Point mutations in a minibinder against ribosomal protein eL18

Target, large ribosomal subunit protein eL18: MVKKVIKTNPNLIELINKLYEQSRSEDAAIWKDVAERLSRSNRRTAEVNLSDIARHAEAGETILVPGKVLSNGDLTEKVDVVALKFSAKAQEKIESAGGECISIDEIIESNPKGSNIRIME

Starting minibinder, 83 residues: QYTLSRVNRAVRRAYRRHRDRLNERHRERAFRARLAIYKQLGLIPDDDDDDGDYNNVRISRRQFRRARRLVLRAFRRELRRAQ

Modelled complex:
């Protein structure tokens, strides 16, 4: 049987459309980049561990993962992370370190131009 | 319509207001209490699998108000412990 996941994620389609709209209205290419990355097949969806985030995040940056944040690794400094999904353990570690777990829907609203955001996958 | 991210947002704002009083242990306990409340209310699965999408879960207005009230109450308990 062919397995379809599009019906189980109508929120993703809506989010992708909102990102394209935001990119145009704010003249912010980062949202188009995120939308394109989220439009890829499920097999290519980003999965990033906290260890990778800890190694690459620079002060003042918000990390955006166009996919899921996984919990392997530890955070010695706070970091704010935007993602489509967070594992519960990853979310616990981010919040325990003093960082924030932010939805993509939320970051579009709070940071319309995408300032100080670094995409990781 | 509302999502769990709106409850998480409310907790985040409260956390920012009281940043001086919270250390890593207090933040950890506050998160665990919040997660337990979501499980108790049936908003997320009650299992140890951490694969869930907790920020994008759609909830009703009634669920939002109840979850926010309970989560903020639990957070205030952690603040008292931080003294």
């Amino acid at each position: 049987m062919v397995k379809k996941v599009i019906k189980t994620n109508p929120n993703l389609i809506e989010l992708i459309n909102k990102l394209y709209e935001q990119s145009r209205s704010e003249d912010a290419a980062i949202w188009k980049d995120v939308a394109e990355r989220l439009s890829r097949s499920n097999r290519r969806t980003a999965e990033v561990n906290l260890s990778d985030i800890a190694r690459h995040a620079e002060a003042g940056e918000t990390i955006l993962v166009p996919g899921k944040v996984l919990s392997n690794g530890d955070l010695t400094e706070k970091v704010d992370v935007v993602a489509l999904k967070f594992s519960a353990k990853a979310q616990e570690k981010i919040e325990s370190a003093g960082g924030e777990c932010i939805s993509i829907d939320e970051i579009i609203e709070s940071n319309p131009k995408g300032s100080n955001i670094r995409i990781m996958e | 319509q509302y999502t769990l991210s709106r409850v998480n947002r409310a907790v985040r704002r409260a956390y920012r207001r009281h940043r001086d009083r919270l250390n890593e242990r207090h933040r950890e306990r506050a998160f665990r209490a919040r997660l337990a409340i979501y499980k108790q209310l049936g908003l997320i699965p009650d299992d140890d699998d951490d694969d869930g999408d907790y920020n994008n879960v759609r909830i009703s207005r009634r669920q939002f108000r109840r979850a926010r009230r309970l989560v903020l109450r639990a957070f205030r308990r952690e603040l008292r412990r931080a003294q």

In the starting model, binder helix 1 presented R9, R12 and R16 to an acidic patch formed by target E100, E106 and E109. Binder helix 2 lay against the target helix bearing E92, E95 and S96, and an aspartate-rich binder loop ran past target K68, K85, A88 and K89. All structures and binding outcomes described here were computed, and none was measured. Each variant was built on and compared with the baseline, meaning the best design up to that point.

(1) R9Y: predicted to be a far worse binder. In helix 1, binder R9 had rested against target E106 and formed salt bridges with E106 and E109. Tyrosine still touched E106 but, being neutral, could form neither bridge. This suggested that bulk alone did not satisfy the acidic patch, and R9 was kept.

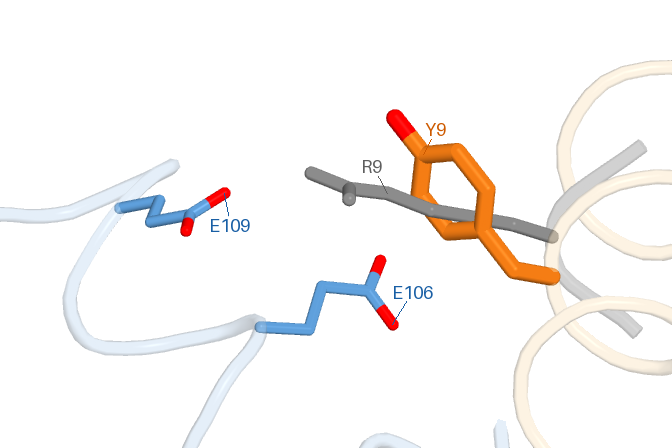
R9Y beside target E106 and E109, with the old side chain in gray, the new one in orange and target residues in blue. The close-ups each come from a single predicted structure, whose polar contacts are dashed; some don't hold up in repeat predictions, and the text doesn't count them.

(2) For R9K, the predicted interface was far poorer than that of the baseline. Although the charge was conserved, the binder could no longer be placed reliably on the target. Arginine's longer reach and broad guanidinium group may have been needed to engage the target glutamates, and the mutation was dropped.

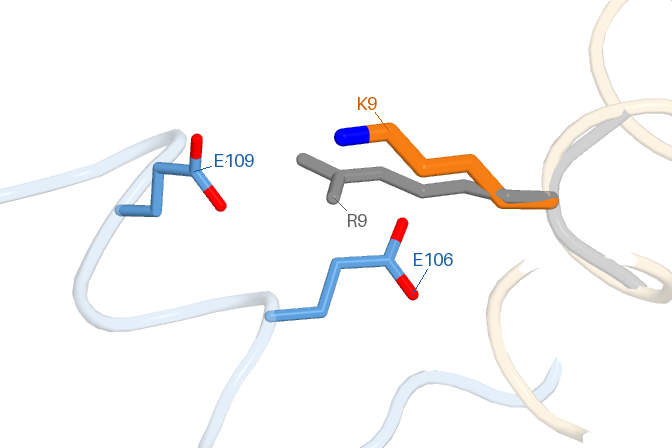
R9K superposed on the baseline pose, with target E106 and E109.

(3) In the R19D/E24L/R34E variant, the binder's predicted hold on the target was much weaker. Binder R19 had been near the like-charged target K78, E24 had touched target S96, and R34 had paired with target E95. No dependable complex emerged, and the set was discarded. Repulsion between binder E34 and target E95 was a plausible cause, but could not be separated from the other changes.

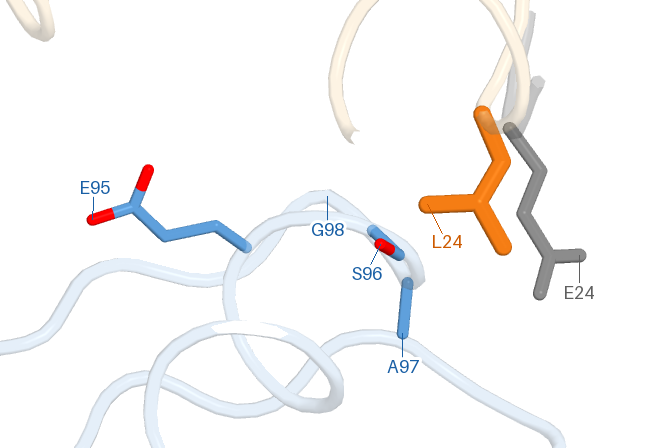
E24L superposed on the baseline pose, with target E95, S96, A97 and G98.

(4) N55M was assessed from its model as probably a better binder. The loop asparagine had only grazed target F86 and Q91, whereas methionine settled against target F86, I102 and S103. A longer, flexible, nonpolar side chain presumably suited this partly hydrophobic surface. The variant became the baseline.

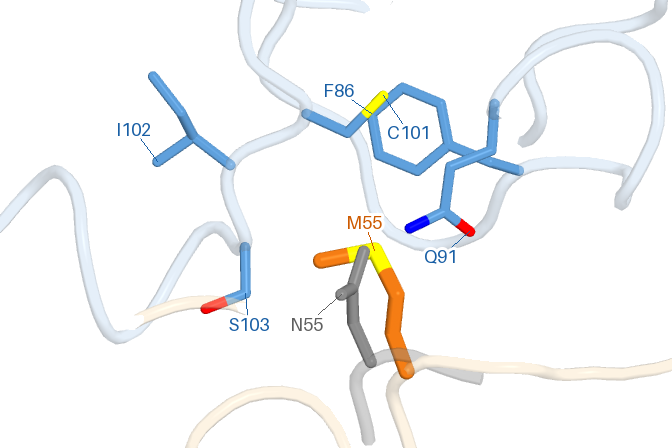
N55M among target F86, Q91, C101, I102 and S103.

(5) R34Y left the modelled hold on the target far looser than in the baseline. It removed the salt bridge from binder helix 2 to target E95, and no reliable binding arrangement was found. As a lone mutation, it pointed to that ion pair as an anchor, although a poor fit of the ring could also have contributed. R34 was retained.

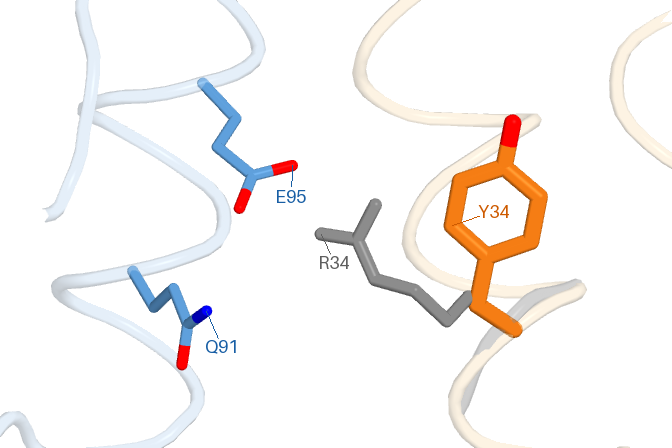
R34Y superposed on the baseline pose, with target Q91 and E95.

(6) With R32V, the binder was expected to bind the target much less readily. Binder R32, in helix 2, had lain against target E92 and formed a salt bridge with it; valine made no lasting contact. Binder R27 also lost its packing and backbone hydrogen bond with target E95, suggesting that contact at position 32 helped seat the helix. The baseline stood.

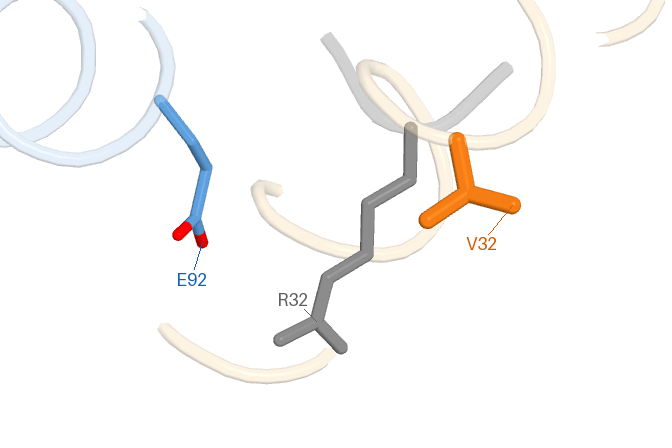
R32V opposite target E92.

(7) R12V/R32K/G52Q: a far worse binder by prediction. Binder R12 had bridged target E100 and E106 and hydrogen-bonded to the C101 backbone, whereas valine merely leaned on target E95 and E100 in a shifted pose. Binder K32 did not maintain the contact with target E92, and loop position 52 still only brushed target F86. Either arginine loss could have been responsible, and none of the mutations was kept.

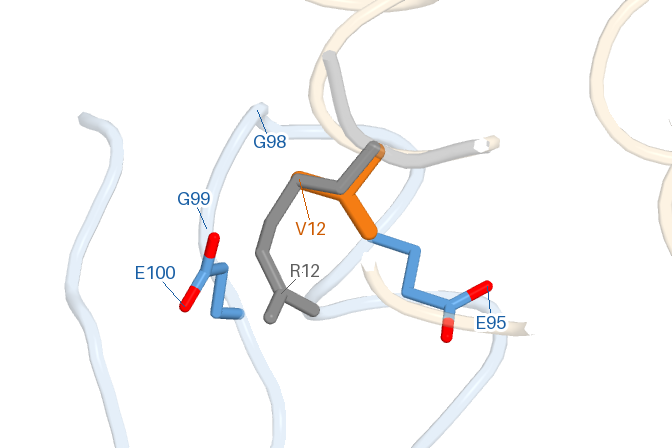
R12V with target E95, G98, G99 and E100, the baseline binder superposed on the new pose.

(8) For R12W/R16D/R32Y, the predicted interface was about equal to that of the baseline, which was retained. All three positions lost their salt bridges, but binder W12 lay against target G99 and E100, and Y32 stayed on target E92; D16 scarcely reached target G98. The pose shifted, adding links from binder S5, R9 and R19 to target E106, E100 and the S96 backbone, respectively. These and the aromatic packing may have offset the losses.

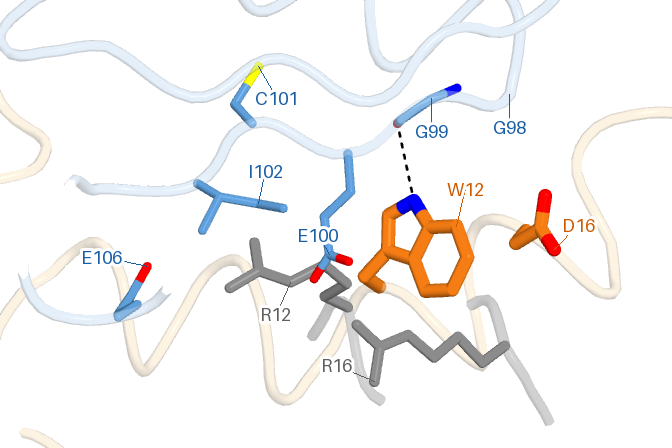
R12W and R16D near target G98, G99, E100, C101 and E106.

(9) In the D51Y variant, the computed hold on the target was weaker. In the baseline, this loop aspartate formed a salt bridge with target K68, while tyrosine offered that lysine only a hydrogen bond from its backbone. A negative charge therefore seemed useful at this basic edge of the site, and D51 stayed.

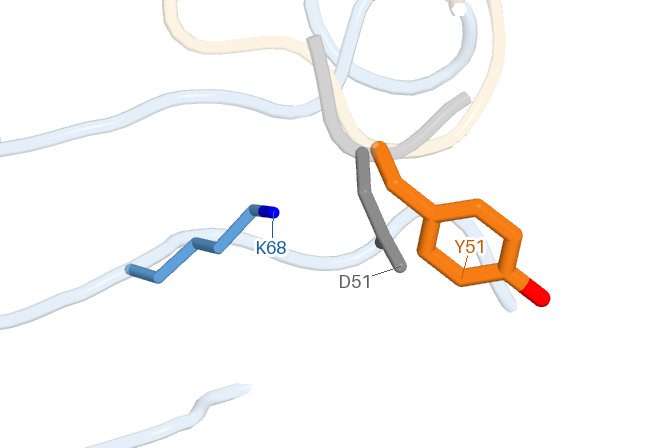
D51Y next to target K68.

(10) R34Q/M55N/R68A was assessed from its model as probably a far worse binder. Binder R34's bridge to target E95 and M55's packing around target F86 both disappeared, and in a different pose Q34 and N55 only skimmed target T8. Binder position 68, in helix 3, had no stable contact before or after. The outcome agreed with variants 4 and 5, and the set was discarded.

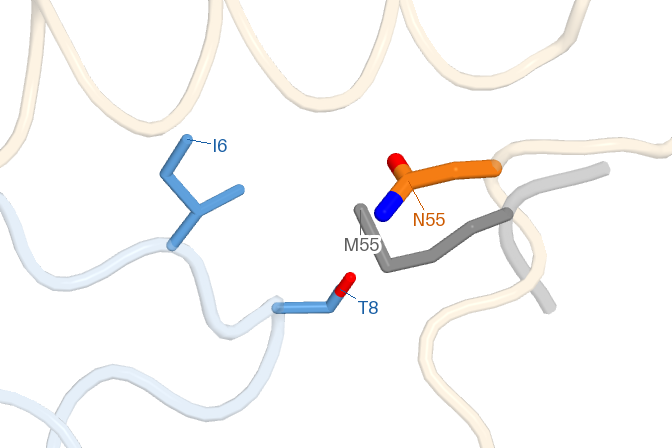
M55N with target I6 and T8, the baseline binder superposed on the new pose.

(11) R9Q/D50E/Y54L left the predicted hold much looser than in the baseline. In the binder loop, D50 had hydrogen-bonded to target S71, S87 and the backbone of A88 and K89, while Y54 had rested on target A88. The variant yielded no trustworthy pose and was dropped. Given variants 1 and 2, losing R9 might have sufficed, so the effect of the loop mutations remained unknown.

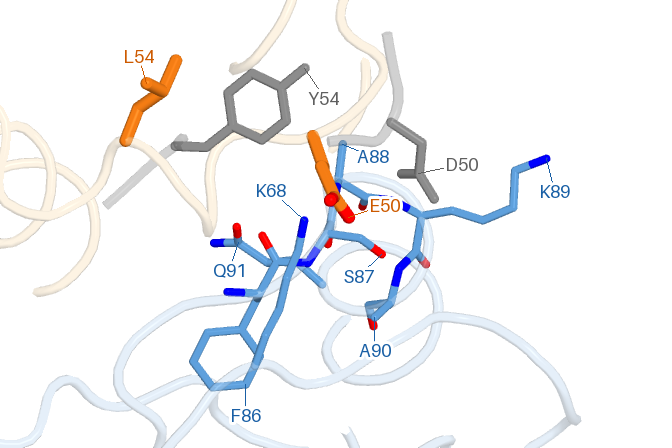
D50E and Y54L superposed on the baseline pose, with target K68, F86, S87, A88 and K89.

(12) With R12M/R27V/D53N, the binder was expected to engage the target far less readily. Binder R27 had lain across target E95, S96 and G98, hydrogen-bonding to the backbone of the first two. R12 had held target E100, C101 and E106, and D53 had grazed target K85. The pose moved, and none of the replacements kept a consistent contact. Removing an arginine from each contacting helix probably explained the decline, and the baseline stood.

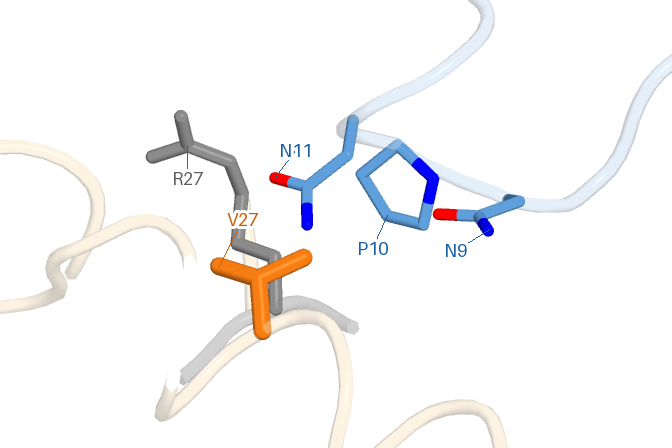
R27V with target N9, P10 and N11, the baseline binder superposed on the new pose.

(13) In the E24Q variant, the predicted hold on the target was essentially unchanged. Glutamine touched target S96 as glutamate had, while nearby binder E28 exchanged its closeness to the like-charged target E92 for contact with S96. Simply neutralizing position 24 appeared to offer little, and the mutation was not carried forward.

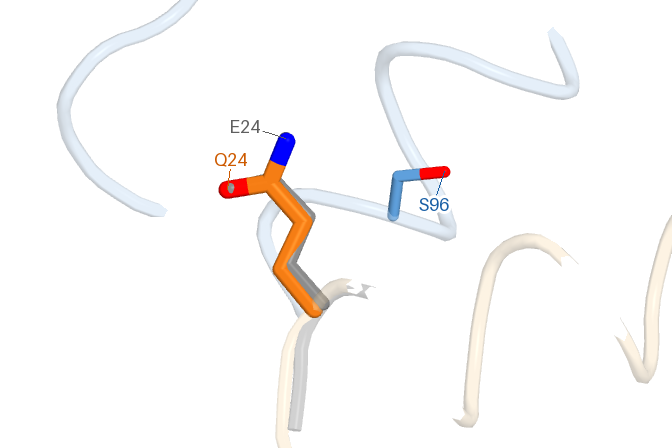
E24Q beside target S96.

(14) R19K/R27V/R58K was assessed computationally as probably a much worse binder. Binder V27 still touched target E95 and S96 but lacked arginine's hydrogen bonds to their backbone. Binder K58 lost the hydrogen bond R58 had made to target N11, and K19 had no regular partner. The lost hydrogen bonds were a likely cause, although no mutation was isolated. The set was not kept.

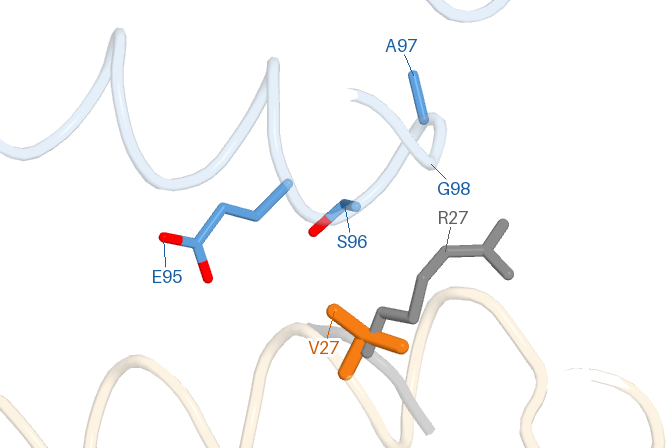
R27V against target E95, S96, A97 and G98.

(15) Y15R/E24R/E28I: predicted to be a better binder. Binder Y15 had hardly reached target E95, whereas R15 formed salt bridges with target E95 and E100 and hydrogen-bonded to the E95 and G99 backbone. Binder R24 added hydrogen bonds to target S96 and the L75 backbone. E28I removed a negative charge from beside target E92 and gave contact with S96. Although binder R16 lost its bridge to target E100, the set apparently matched the acidic surface better, and it became the baseline.

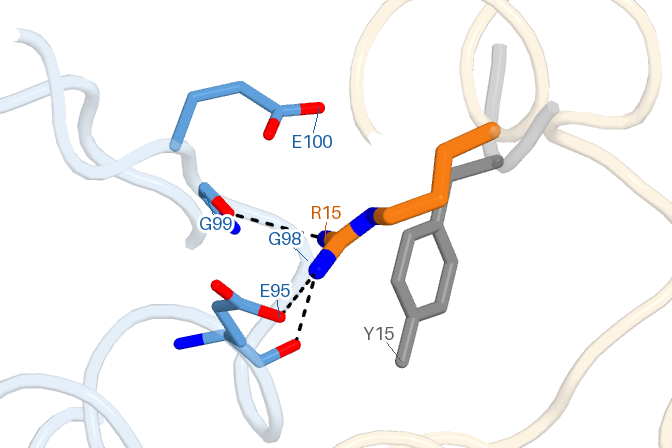
Y15R with target E95, G98, G99 and E100.

(16) R24Y/F31N/G52T left the modelled hold far looser than in the baseline. Binder R24 had bonded to target L75 and S96, F31 had covered target Q91, E92 and E95, and G52 had shared a main-chain hydrogen bond with target A88. The variant could not be placed with confidence and was discarded. Lost hydrogen bonds, lost aromatic packing or a stiffer loop could each have contributed.

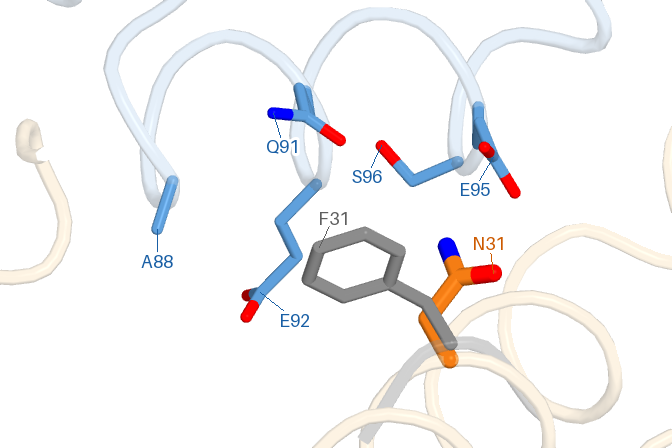
F31N superposed on the baseline pose, with target A88, Q91, E92, E95 and S96.

(17) With F64Y, the binder was expected to bind about as before. Neither ring at this helix 3 position made persistent contact with the target, so the added hydroxyl presumably had nothing to contribute. The baseline kept F64.

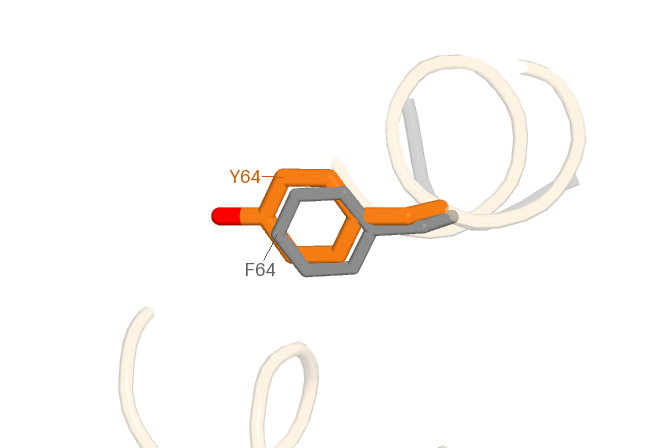
F64Y, with no target residue near enough to be drawn.

(18) For S5N/R21V/I28R, the predicted interface was better than that of the baseline. Binder N5 gained a hydrogen bond to target E106 where serine had no stable partner, R28 lay against target E92 instead of S96, and position 21 remained out of contact. Elsewhere, binder R16 regained its bridge to target E100 and D50 its hydrogen bond to target S71, while R15 and R24 lost hydrogen bonds to target G99 and S96, respectively. The gain could not be assigned to one mutation, and all three were kept.

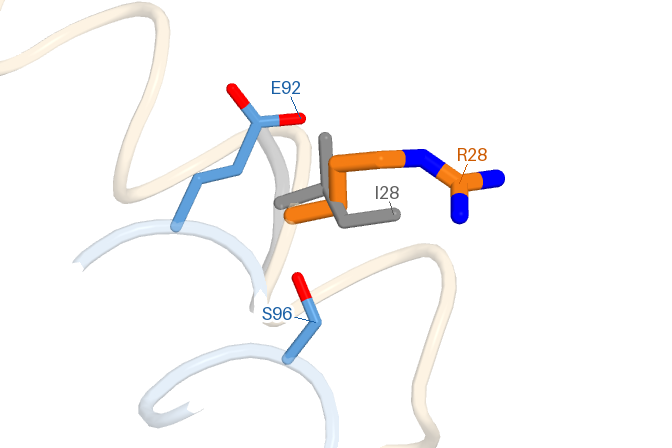
I28R near target E92 and S96.

Variant 18 was the best design overall. It carried S5N/Y15R/R21V/E24R/E28R/N55M relative to the start and was predicted to bind far better, with a confidently modelled interface.

Final sequence: QYTLNRVNRAVRRARRRHRDVLNRRHRRRAFRARLAIYKQLGLIPDDDDDDGDYMNVRISRRQFRRARRLVLRAFRRELRRAQ

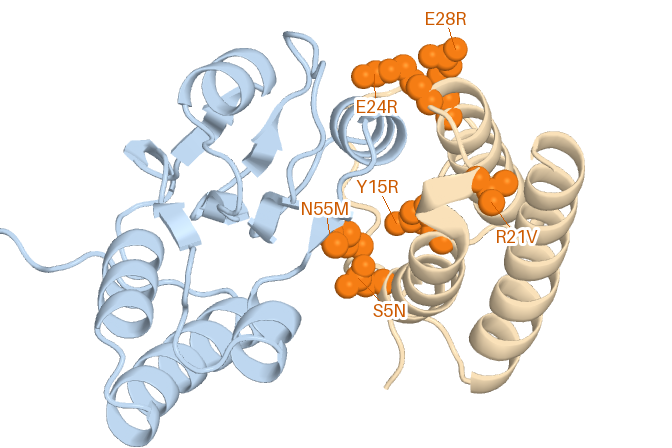
The final complex, with the target in pale blue, the binder in pale orange and side chains that differ from the start as orange spheres.

The predictions favored arginine-rich helices facing the target's glutamates. The clearest requirements were binder R9 at target E106, where even lysine fell short, and R34 at target E95. Binder position 32 seemed to need a side chain that stayed on target E92, as arginine did and, in one combination, tyrosine. That same combination showed R12 and R16 to be replaceable. Binder N5, R15, R24 and R28 arrived in favorable sets, while R27 and F31, lying on the target helix around E95, were lost only in unfavorable ones, so their individual worth remained an inference.

In the binder loop, the predictions favored different chemistry: a nonpolar methionine at 55 against target F86 and an aspartate at 51 for target K68, with the hydrogen bonds of D50 probably worth preserving. They argued against replacing R9 or R34, shortening position 32, or exchanging the loop's charge at 51 for a neutral ring. Conservative changes that only neutralized position 24 or altered helix 3 away from the target brought no predicted benefit.